The starting design is a nanobody that sits against the strands and loops of a MoaD/ThiS family protein from a Gammaproteobacteria bacterium. Every structure and outcome here is a prediction, with no affinity measurement behind it.

Target: MAVVILQSDFARRHTGGQTTLEVNASDYGSLLAVLDRRYPGLAVSLGVGMAVAIDGEIFPTPLLQAVGPDSEVHFLPVIGGG

Starting nanobody: QVQLQESGGGLVQAGGSLRLSCAASGNDFSSIAFGWYRQAPGKEREFVAAIGKSDKTVYADSVKGRFTISRDNAKNTVYLQMNSLKPEDTAVYYCASLNRPYWGQGTQVTVSS

Predicted structure:
């Protein structure tokens, strides 16, 4: 299962405070779909103002990026309230 | 496993500059993404900047153009150069690894008006 890491204020607003989520997916698009099924609307919220770190690489828009069962996916809020 | 130790914080006047360092110990530094986060009193920890293993960088909008993240793989060290500091930049600054989230102890930055 890939591991998804969210910033705590985002998690409190969108996932009931869960900052670490395990997801079975083979790419970024599938990962978002799984997350959105668990938390309706999450894919939209994650698609705005976020960069992503996947396995040590930074992606501003990781549309087709592969994700493996040992991957760590960190959502990095680059646009936020001050 | 990576261990992180921040340094370089202190008191500085508004408009001033500081450079934070994050010394990492352990294997695989060059394959790890690192980030800086900060936490002001009474607020939640927030993202500041990140750098990937290929040196690609991203910044929170609030610091873009003023802060620069960099890395030195030979010294296993990540840096945050902070310029044009404002009182609202006052916080404890944390270094983090982004392959397996691990936080340093933090270093205090205080920007006086």
């Amino acid at each position: 299962m890939a591991v998804v890491i969210l910033q705590s204020d985002f998690a409190r607003r969108h996932t009931g405070g869960q900052t670490t989520l395990e997801v079975n997916a083979s790419d970024y698009g599938s990962l978002l779909a799984v997350l959105d099924r668990r938390y309706p609307g999450l894919a939209v919220s994650l698609g705005v103002g976020m960069a992503v770190a996947i396995d040590g690489e930074i992606f501003p828009t990781p549309l087709l990026q592969a994700v493996g069962p040992d991957s760590e996916v960190h959502f990095l809020p680059v646009i936020g309230g001050g | 496993q990576v261990q992180l130790q921040e340094s370089g914080g202190g008191l500085v006047q508004a408009g001033g500059s500081l450079r934070l360092s994050c010394a990492a110990s352990g294997n695989d530094f060059s394959s790890i993404a690192f980030g800086w986060y900060r936490q002001a009193p009474g607020k939640e920890r927030e993202f500041v900047a990140a750098i990937g293993k290929s040196d690609k960088t991203v910044y929170a909008d609030s610091v873009k153009g003023r802060f620069t993240i960099s890395r030195d793989n030979a010294k296993n060290t990540v840096y945050l150069q902070m310029n044009s500091l404002k009182p609202e930049d006052t916080a404890v600054y944390y270094c983090a690894s982004l392959n397996r989230p691990y936080w340093g102890q933090g270093t205090q930055v205080t920007v006086s008006s």

Numbering is sequential along each chain. The binder's CDR2 lies against target Gly56, Glu57 and Ile58, while CDR3 hydrogen-bonds through its backbone to Glu72 and His74. The framework also takes part: Glu44 forms a salt bridge with target Arg12, and Phe47 rests on Leu76 and Pro77. Each step edits the incumbent, the best design so far.

## Step 1: V58A/L98F/N99T

Binder Val58 packs against target Ala51 and Ile58, Leu98 against His74, and Asn99 grazes Gly56, Glu72 and His74. The variant is predicted to bind far less tightly than the incumbent. No reliable pose emerges. Phenylalanine may crowd the leucine's site, but the three edits cannot be separated.

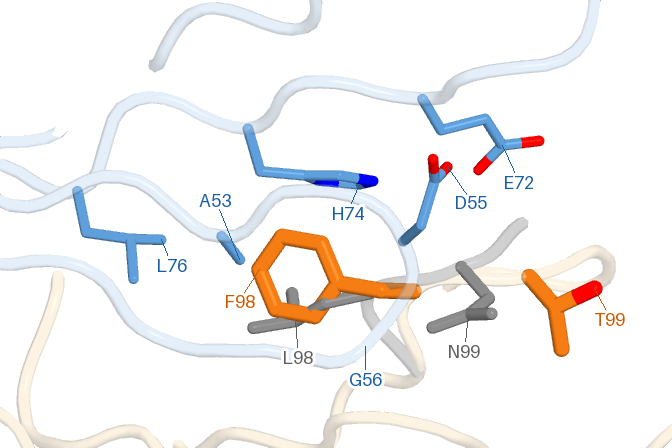
L98F and N99T overlaid on the incumbent's pose near target Glu72, His74 and Leu76, with old side chains gray, new ones orange and target residues blue. In every panel, a dashed line is a polar contact in that particular model; some don't hold up in repeat predictions, and the text doesn't count them.

## Step 2: L98W

Leu98, in CDR3, both packs against target His74 and hydrogen-bonds to it through its backbone. For predicted binding, L98W is strongly detrimental. The binder has no dependable placement, suggesting that the large, rigid indole cannot fit a site suited to leucine.

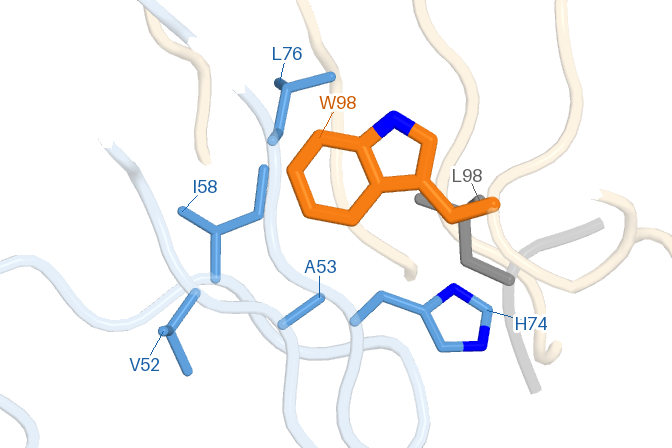
L98W near target Ala53, His74 and Leu76.

## Step 3: S54G

Ser54, in CDR2, hydrogen-bonds to target Glu57. With S54G, computed binding comes out weaker. Glycine makes no lasting contact, and binder Lys53 also loses its packing on Glu57. The serine hydroxyl probably steadies the loop against this carboxylate.

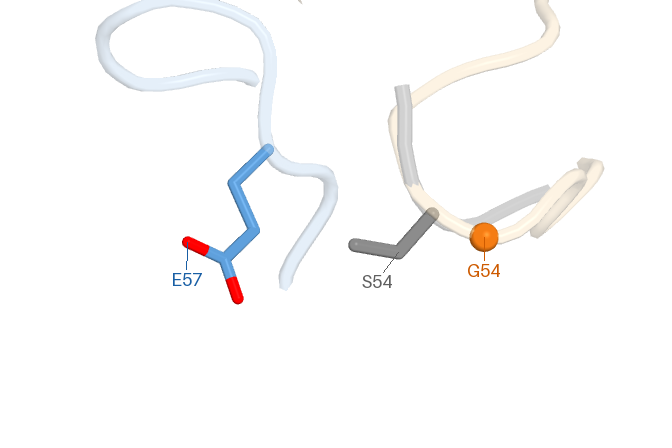
S54G beside target Glu57.

## Step 4: Y59T/L98K/N99P

Binder Tyr59 brushes target Val78, while Leu98 and Asn99 face His74. The modelled complex is much less tight than the incumbent's, and its geometry is uncertain. A charge in the leucine's place or a proline constraining CDR3 could each be responsible.

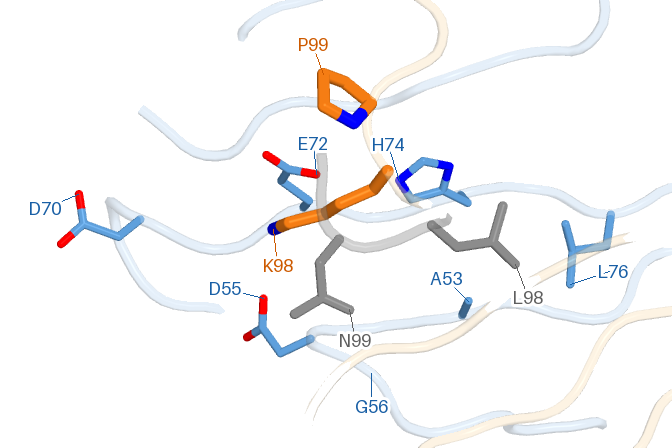
L98K and N99P overlaid on the incumbent's pose near target Glu72, His74 and Leu76.

## Step 5: S31R

Ser31, in CDR1, only skims target Gly56. As far as predicted binding goes, S31R is neutral and is not kept. Arginine merely grazes target Asp55 and Gly56, so its charge apparently finds no firm partner.

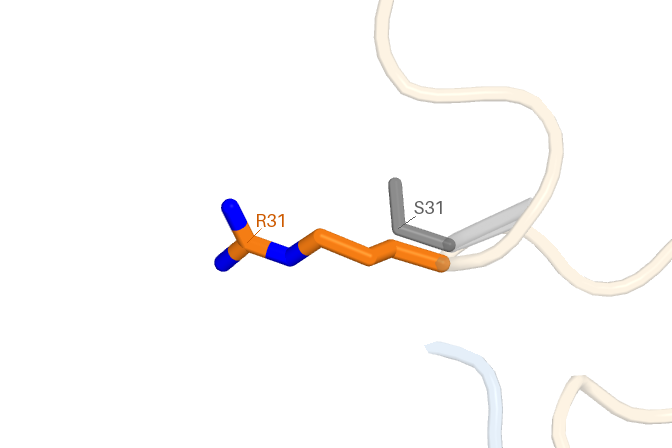
S31R, with no target residue close enough to draw.

## Step 6: S31V/G52I/V58K

Binder Ser31 and Gly52 lightly touch target Gly56, and Gly52 also brushes target Ile58, against which Val58 packs. Expected binding comes out far weaker, with no convincing pose. Bulk replacing glycine and charge on a nonpolar patch are both plausible causes.

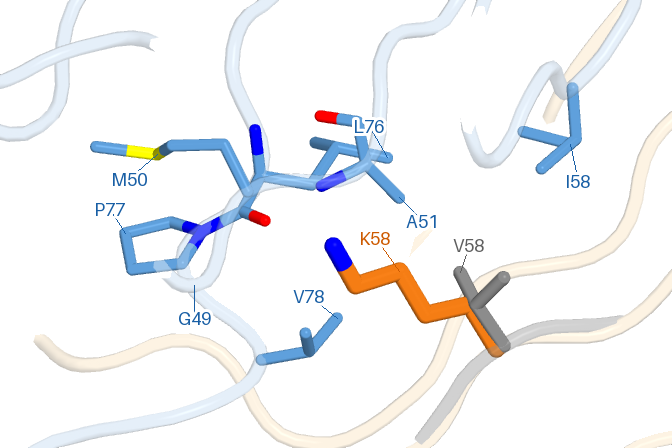
V58K overlaid on the incumbent's pose near target Ala51, Ile58 and Val78.

## Step 7: V58A

Val58, in CDR2, rests on target Ala51 and Ile58. The V58A variant is predicted to bind about as tightly as the incumbent, which stays. Alanine only skims those residues and Val78, so valine's extra packing seems dispensable. This points to the CDR3 edits as the likelier trouble in step 1.

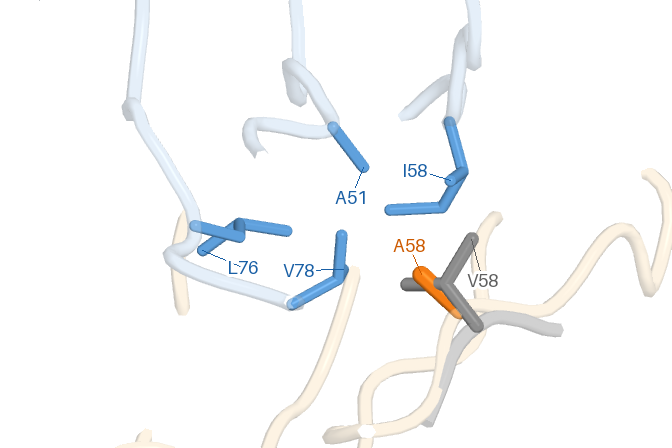
V58A near target Ala51, Ile58 and Val78.

## Step 8: N99K

Asn99, in CDR3, has only glancing contact with target Gly56, Glu72 and His74. N99K is beneficial for predicted binding and gives a new incumbent. Lysine still just grazes Glu72 and His74, but binder Tyr102 now packs on His74, while Pro101 leaves target Ile5. Attraction to the nearby acidic residues may help, although no salt bridge appears.

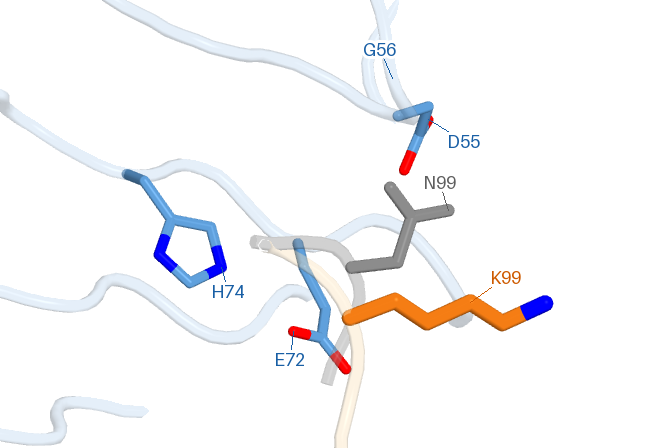
N99K near target Asp55, Glu72 and His74.

## Step 9: R100H

Binder Arg100 hydrogen-bonds through its backbone to target Glu72. With R100H, computed binding is about equal, so arginine stays. Histidine keeps that bond and adds another to Glu72, while binder Pro101 replaces Tyr102 against His74. The backbone contact, available to either residue, may be what counts.

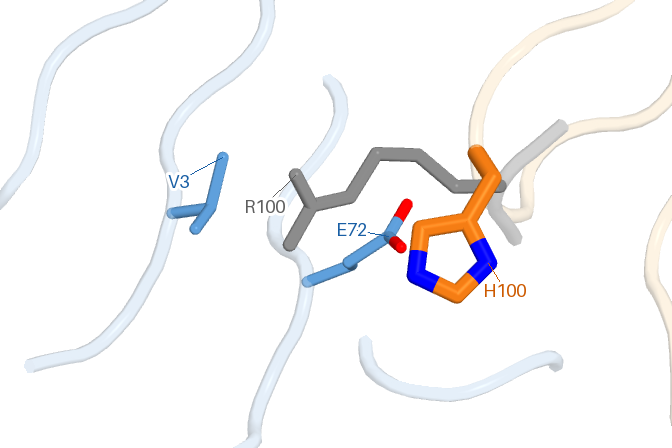
R100H near target Val3 and Glu72.

## Step 10: I51Y/K53I/L98E

Binder Ile51 brushes target Ile58. Lys53 packs on target Gly56 and Glu57, with a backbone bond to the former, and Leu98 lies on His74 and Leu76. This variant is expected to bind far less tightly, and its placement is unresolved. The edits remove a positive charge and add a negative one on an acidic face, which may contribute.

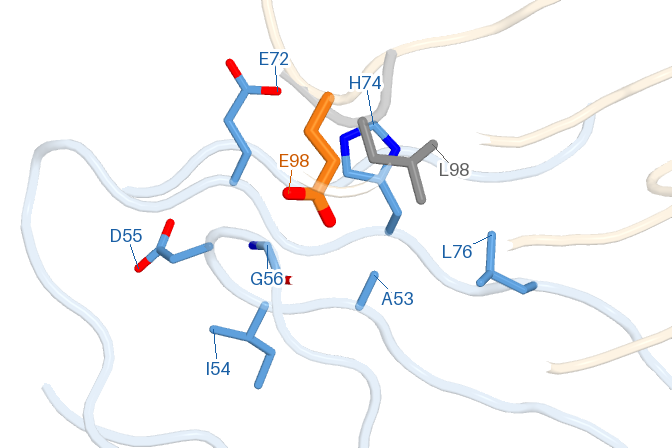
L98E overlaid on the incumbent's pose near target Asp55, His74 and Leu76.

## Step 11: G52A/S54D/K99N

Binder Gly52 skims target Gly56 and Ile58, Ser54 bonds to Glu57, and Lys99 grazes Glu72 and His74. Together the edits are highly detrimental to modelled binding, leaving no trustworthy pose. Aspartate could repel Glu57, alanine could crowd CDR2, and the earlier lysine edit is undone.

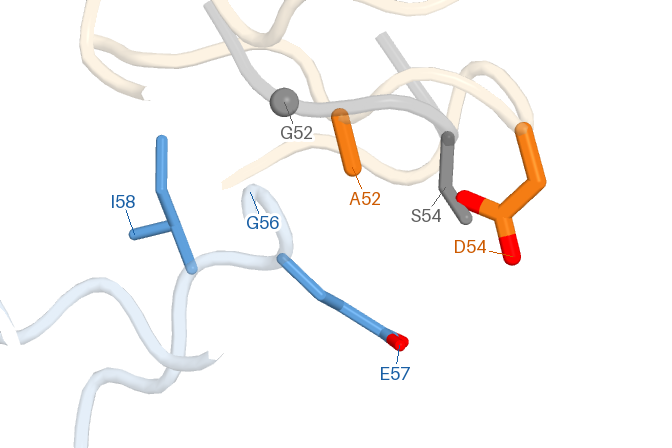
G52A and S54D near target Gly56, Glu57 and Ile58.

## Step 12: G52R

Binder Gly52 lies just against target Gly56 and Ile58. With G52R, predicted binding comes out far weaker. No credible complex forms in the model, probably because CDR2 approaches too closely here to accommodate a side chain.

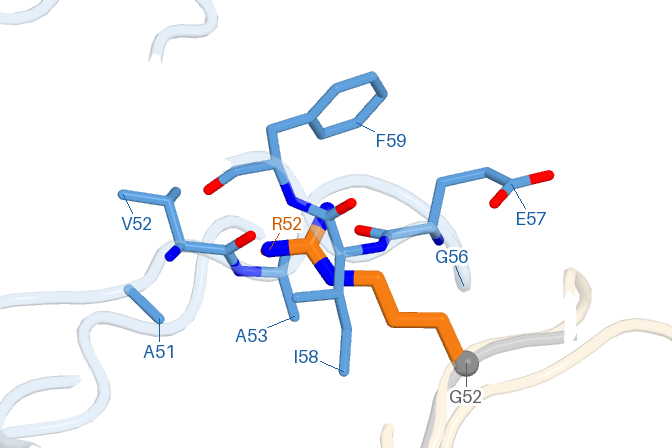
G52R overlaid on the incumbent's pose near target Gly56, Glu57 and Ile58.

## Step 13: G52N

The same glycine, beside target Gly56 and Ile58, now becomes asparagine. The variant is computed to bind much less tightly, again without a settled pose. Since a smaller, uncharged residue also fails, limited space or a need for glycine's backbone freedom is a likelier explanation than charge.

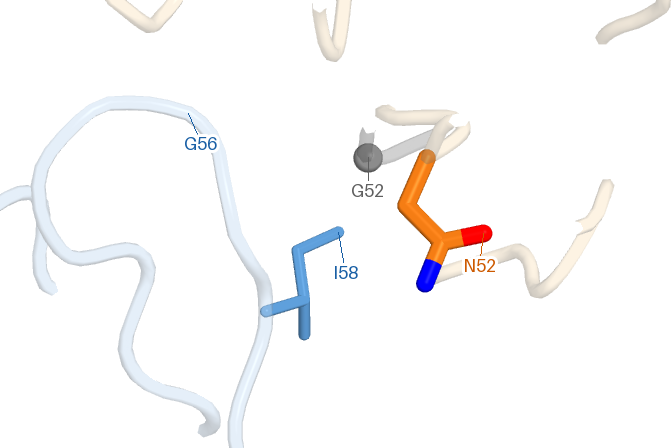
G52N beside target Gly56 and Ile58.

## Step 14: Y59F/R100H/Y102T

Binder Tyr59 brushes target Val78, and Arg100 bonds to Glu72. Tyr102 also bonds to Glu72 and packs on Ile5 and His74. The combination is beneficial for expected binding and becomes the incumbent. Phe59 and His100 keep their predecessors' contacts, while Thr102 makes no stable one. Binder Pro101 gains packing on His74, and framework Arg45 gains a backbone bond to target Gln7. A small repositioning may explain the gain, but no single edit can claim it.

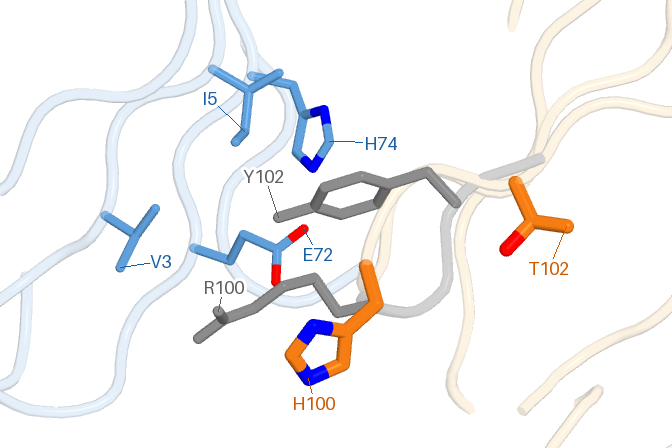
Y102T and R100H near target Ile5, Glu72 and His74.

## Step 15: G52K/K56D/K99D

All three binder residues make light contacts: Gly52 with target Gly56 and Ile58, Lys56 with Ile58 and Pro60, and Lys99 with Glu72 and His74. Predicted binding comes out far weaker, and no pose is secure. Losing Gly52 may suffice, though Asp99 could also repel target Glu72.

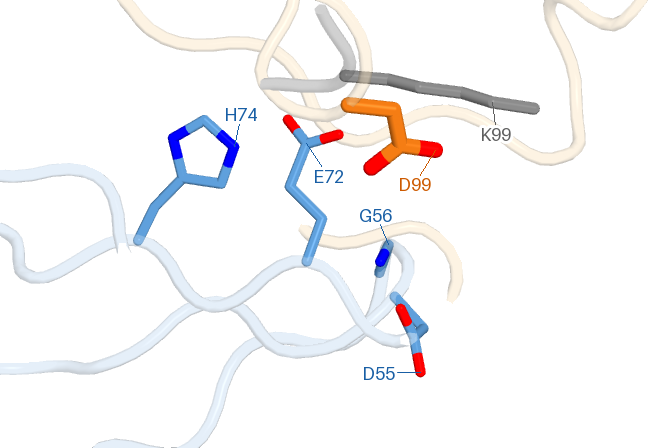
K99D overlaid on the incumbent's pose near target Asp55, Glu72 and His74.

## Step 16: S31N/G52S/L98Q

Binder Ser31 and Gly52 skim the target around Gly56, while Leu98 packs on His74 and Leu76. The modelled complex is far less tight and has no well-defined arrangement. Even serine may be too much at position 52, and glutamine puts a polar amide into leucine's packing site.

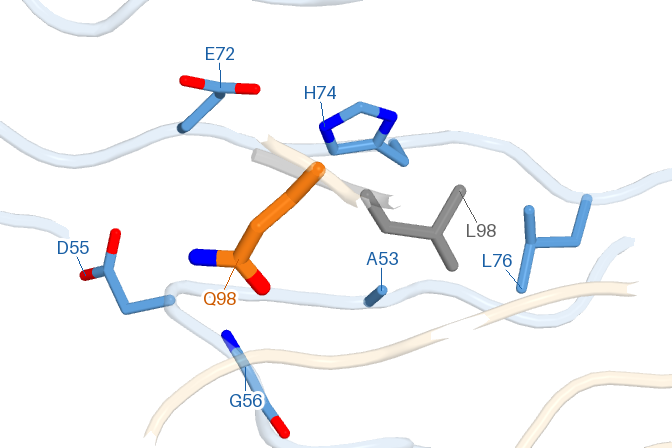
L98Q overlaid on the incumbent's pose near target Ala53, His74 and Leu76.

## Step 17: K56I/F59Y/P101S

Binder Lys56 grazes target Ile58 and Pro60, Phe59 brushes Val78, and Pro101 packs on Ile5 and His74. For computed binding the set is neutral, and it is not adopted. Ile56 packs on target Ile58 and Pro60, and Tyr59 still brushes Val78. Ser101 only skims Ile5, Glu72 and His74, and the Arg45 bond to target Gln7 disappears. Gains and losses may cancel.

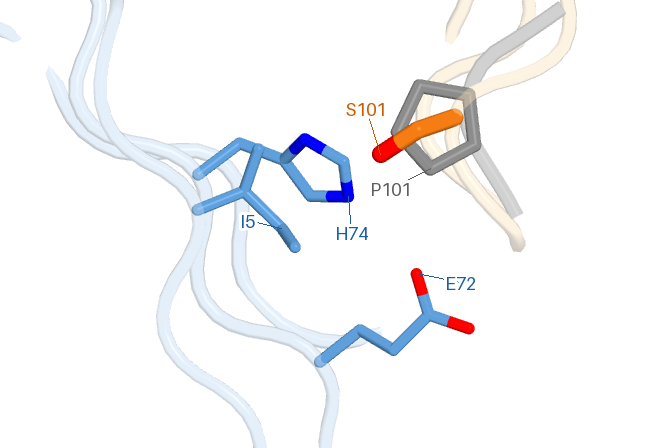
P101S near target Ile5, Glu72 and His74.

## Step 18: K56G/P101S/T102Y

Binder Lys56 lightly touches target Ile58 and Pro60, Pro101 rests on Ile5 and His74, and Thr102 has no lasting contact. With these edits, predicted binding comes out stronger, and all three are kept. The new glycine just brushes target Ile58, Ser101 grazes Ile5, Glu72 and His74, and Tyr102 makes no consistent contact. These contacts do not explain the improvement.

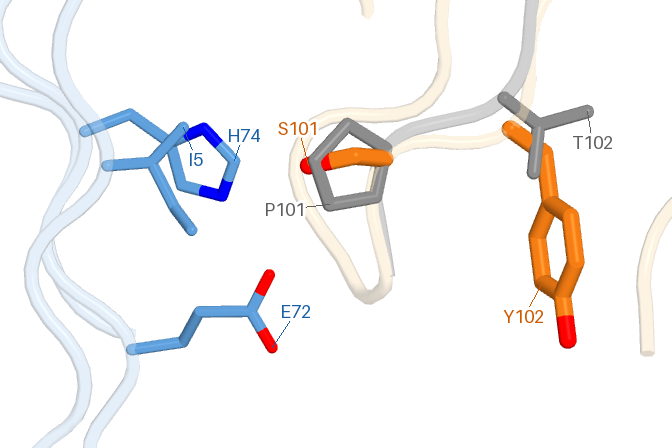
P101S and T102Y near target Ile5, Glu72 and His74.

## The resulting design and what the target wants

The best design overall is the step 18 variant, which differs from the start by K56G/Y59F/N99K/R100H/P101S. It is predicted to bind far better than the start, with a confidently modelled interface.

Final nanobody: QVQLQESGGGLVQAGGSLRLSCAASGNDFSSIAFGWYRQAPGKEREFVAAIGKSDGTVFADSVKGRFTISRDNAKNTVYLQMNSLKPEDTAVYYCASLKHSYWGQGTQVTVSS

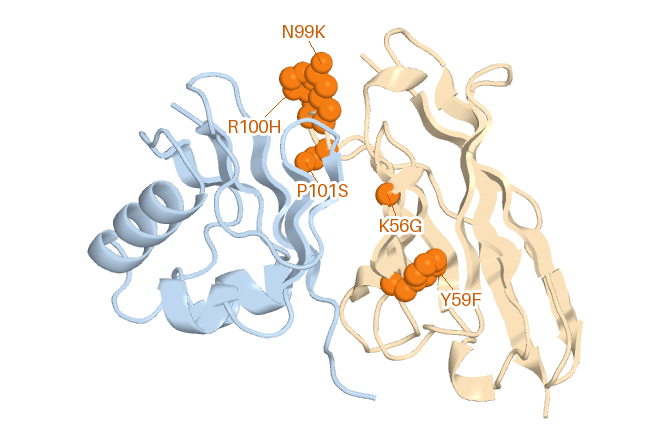
The whole final complex, with the target pale blue, the binder pale orange and side chains that differ from the start as orange spheres.

The predictions favor a CDR2 that fits closely against target Gly56, Glu57 and Ile58. That means glycine at binder position 52, Lys53 pairing backbones with target Gly56, and the Ser54 hydroxyl bonding to Glu57. In CDR3 they favor leucine at 98 against His74 and Leu76, lysine over asparagine at 99, and a backbone bond to Glu72 from either arginine or histidine at 100.

The framework completes the modelled interface, although these positions were never varied. Binder Tyr37 packs on Gln7, Glu44 pairs with Arg12, Phe47 covers Leu76 through Val78, and Asp61 bonds backbone to backbone with Val78.

Binder position 31 tolerates arginine, position 58 tolerates alanine, and positions 56, 101 and 102 look adaptable. The predictions argue against a side chain at 52, tryptophan at 98 and loss of the hydroxyl at 54. Other replacements for Leu98, and acidic residues facing target Glu57 or Glu72, also look unfavorable, though that evidence comes only from combined edits.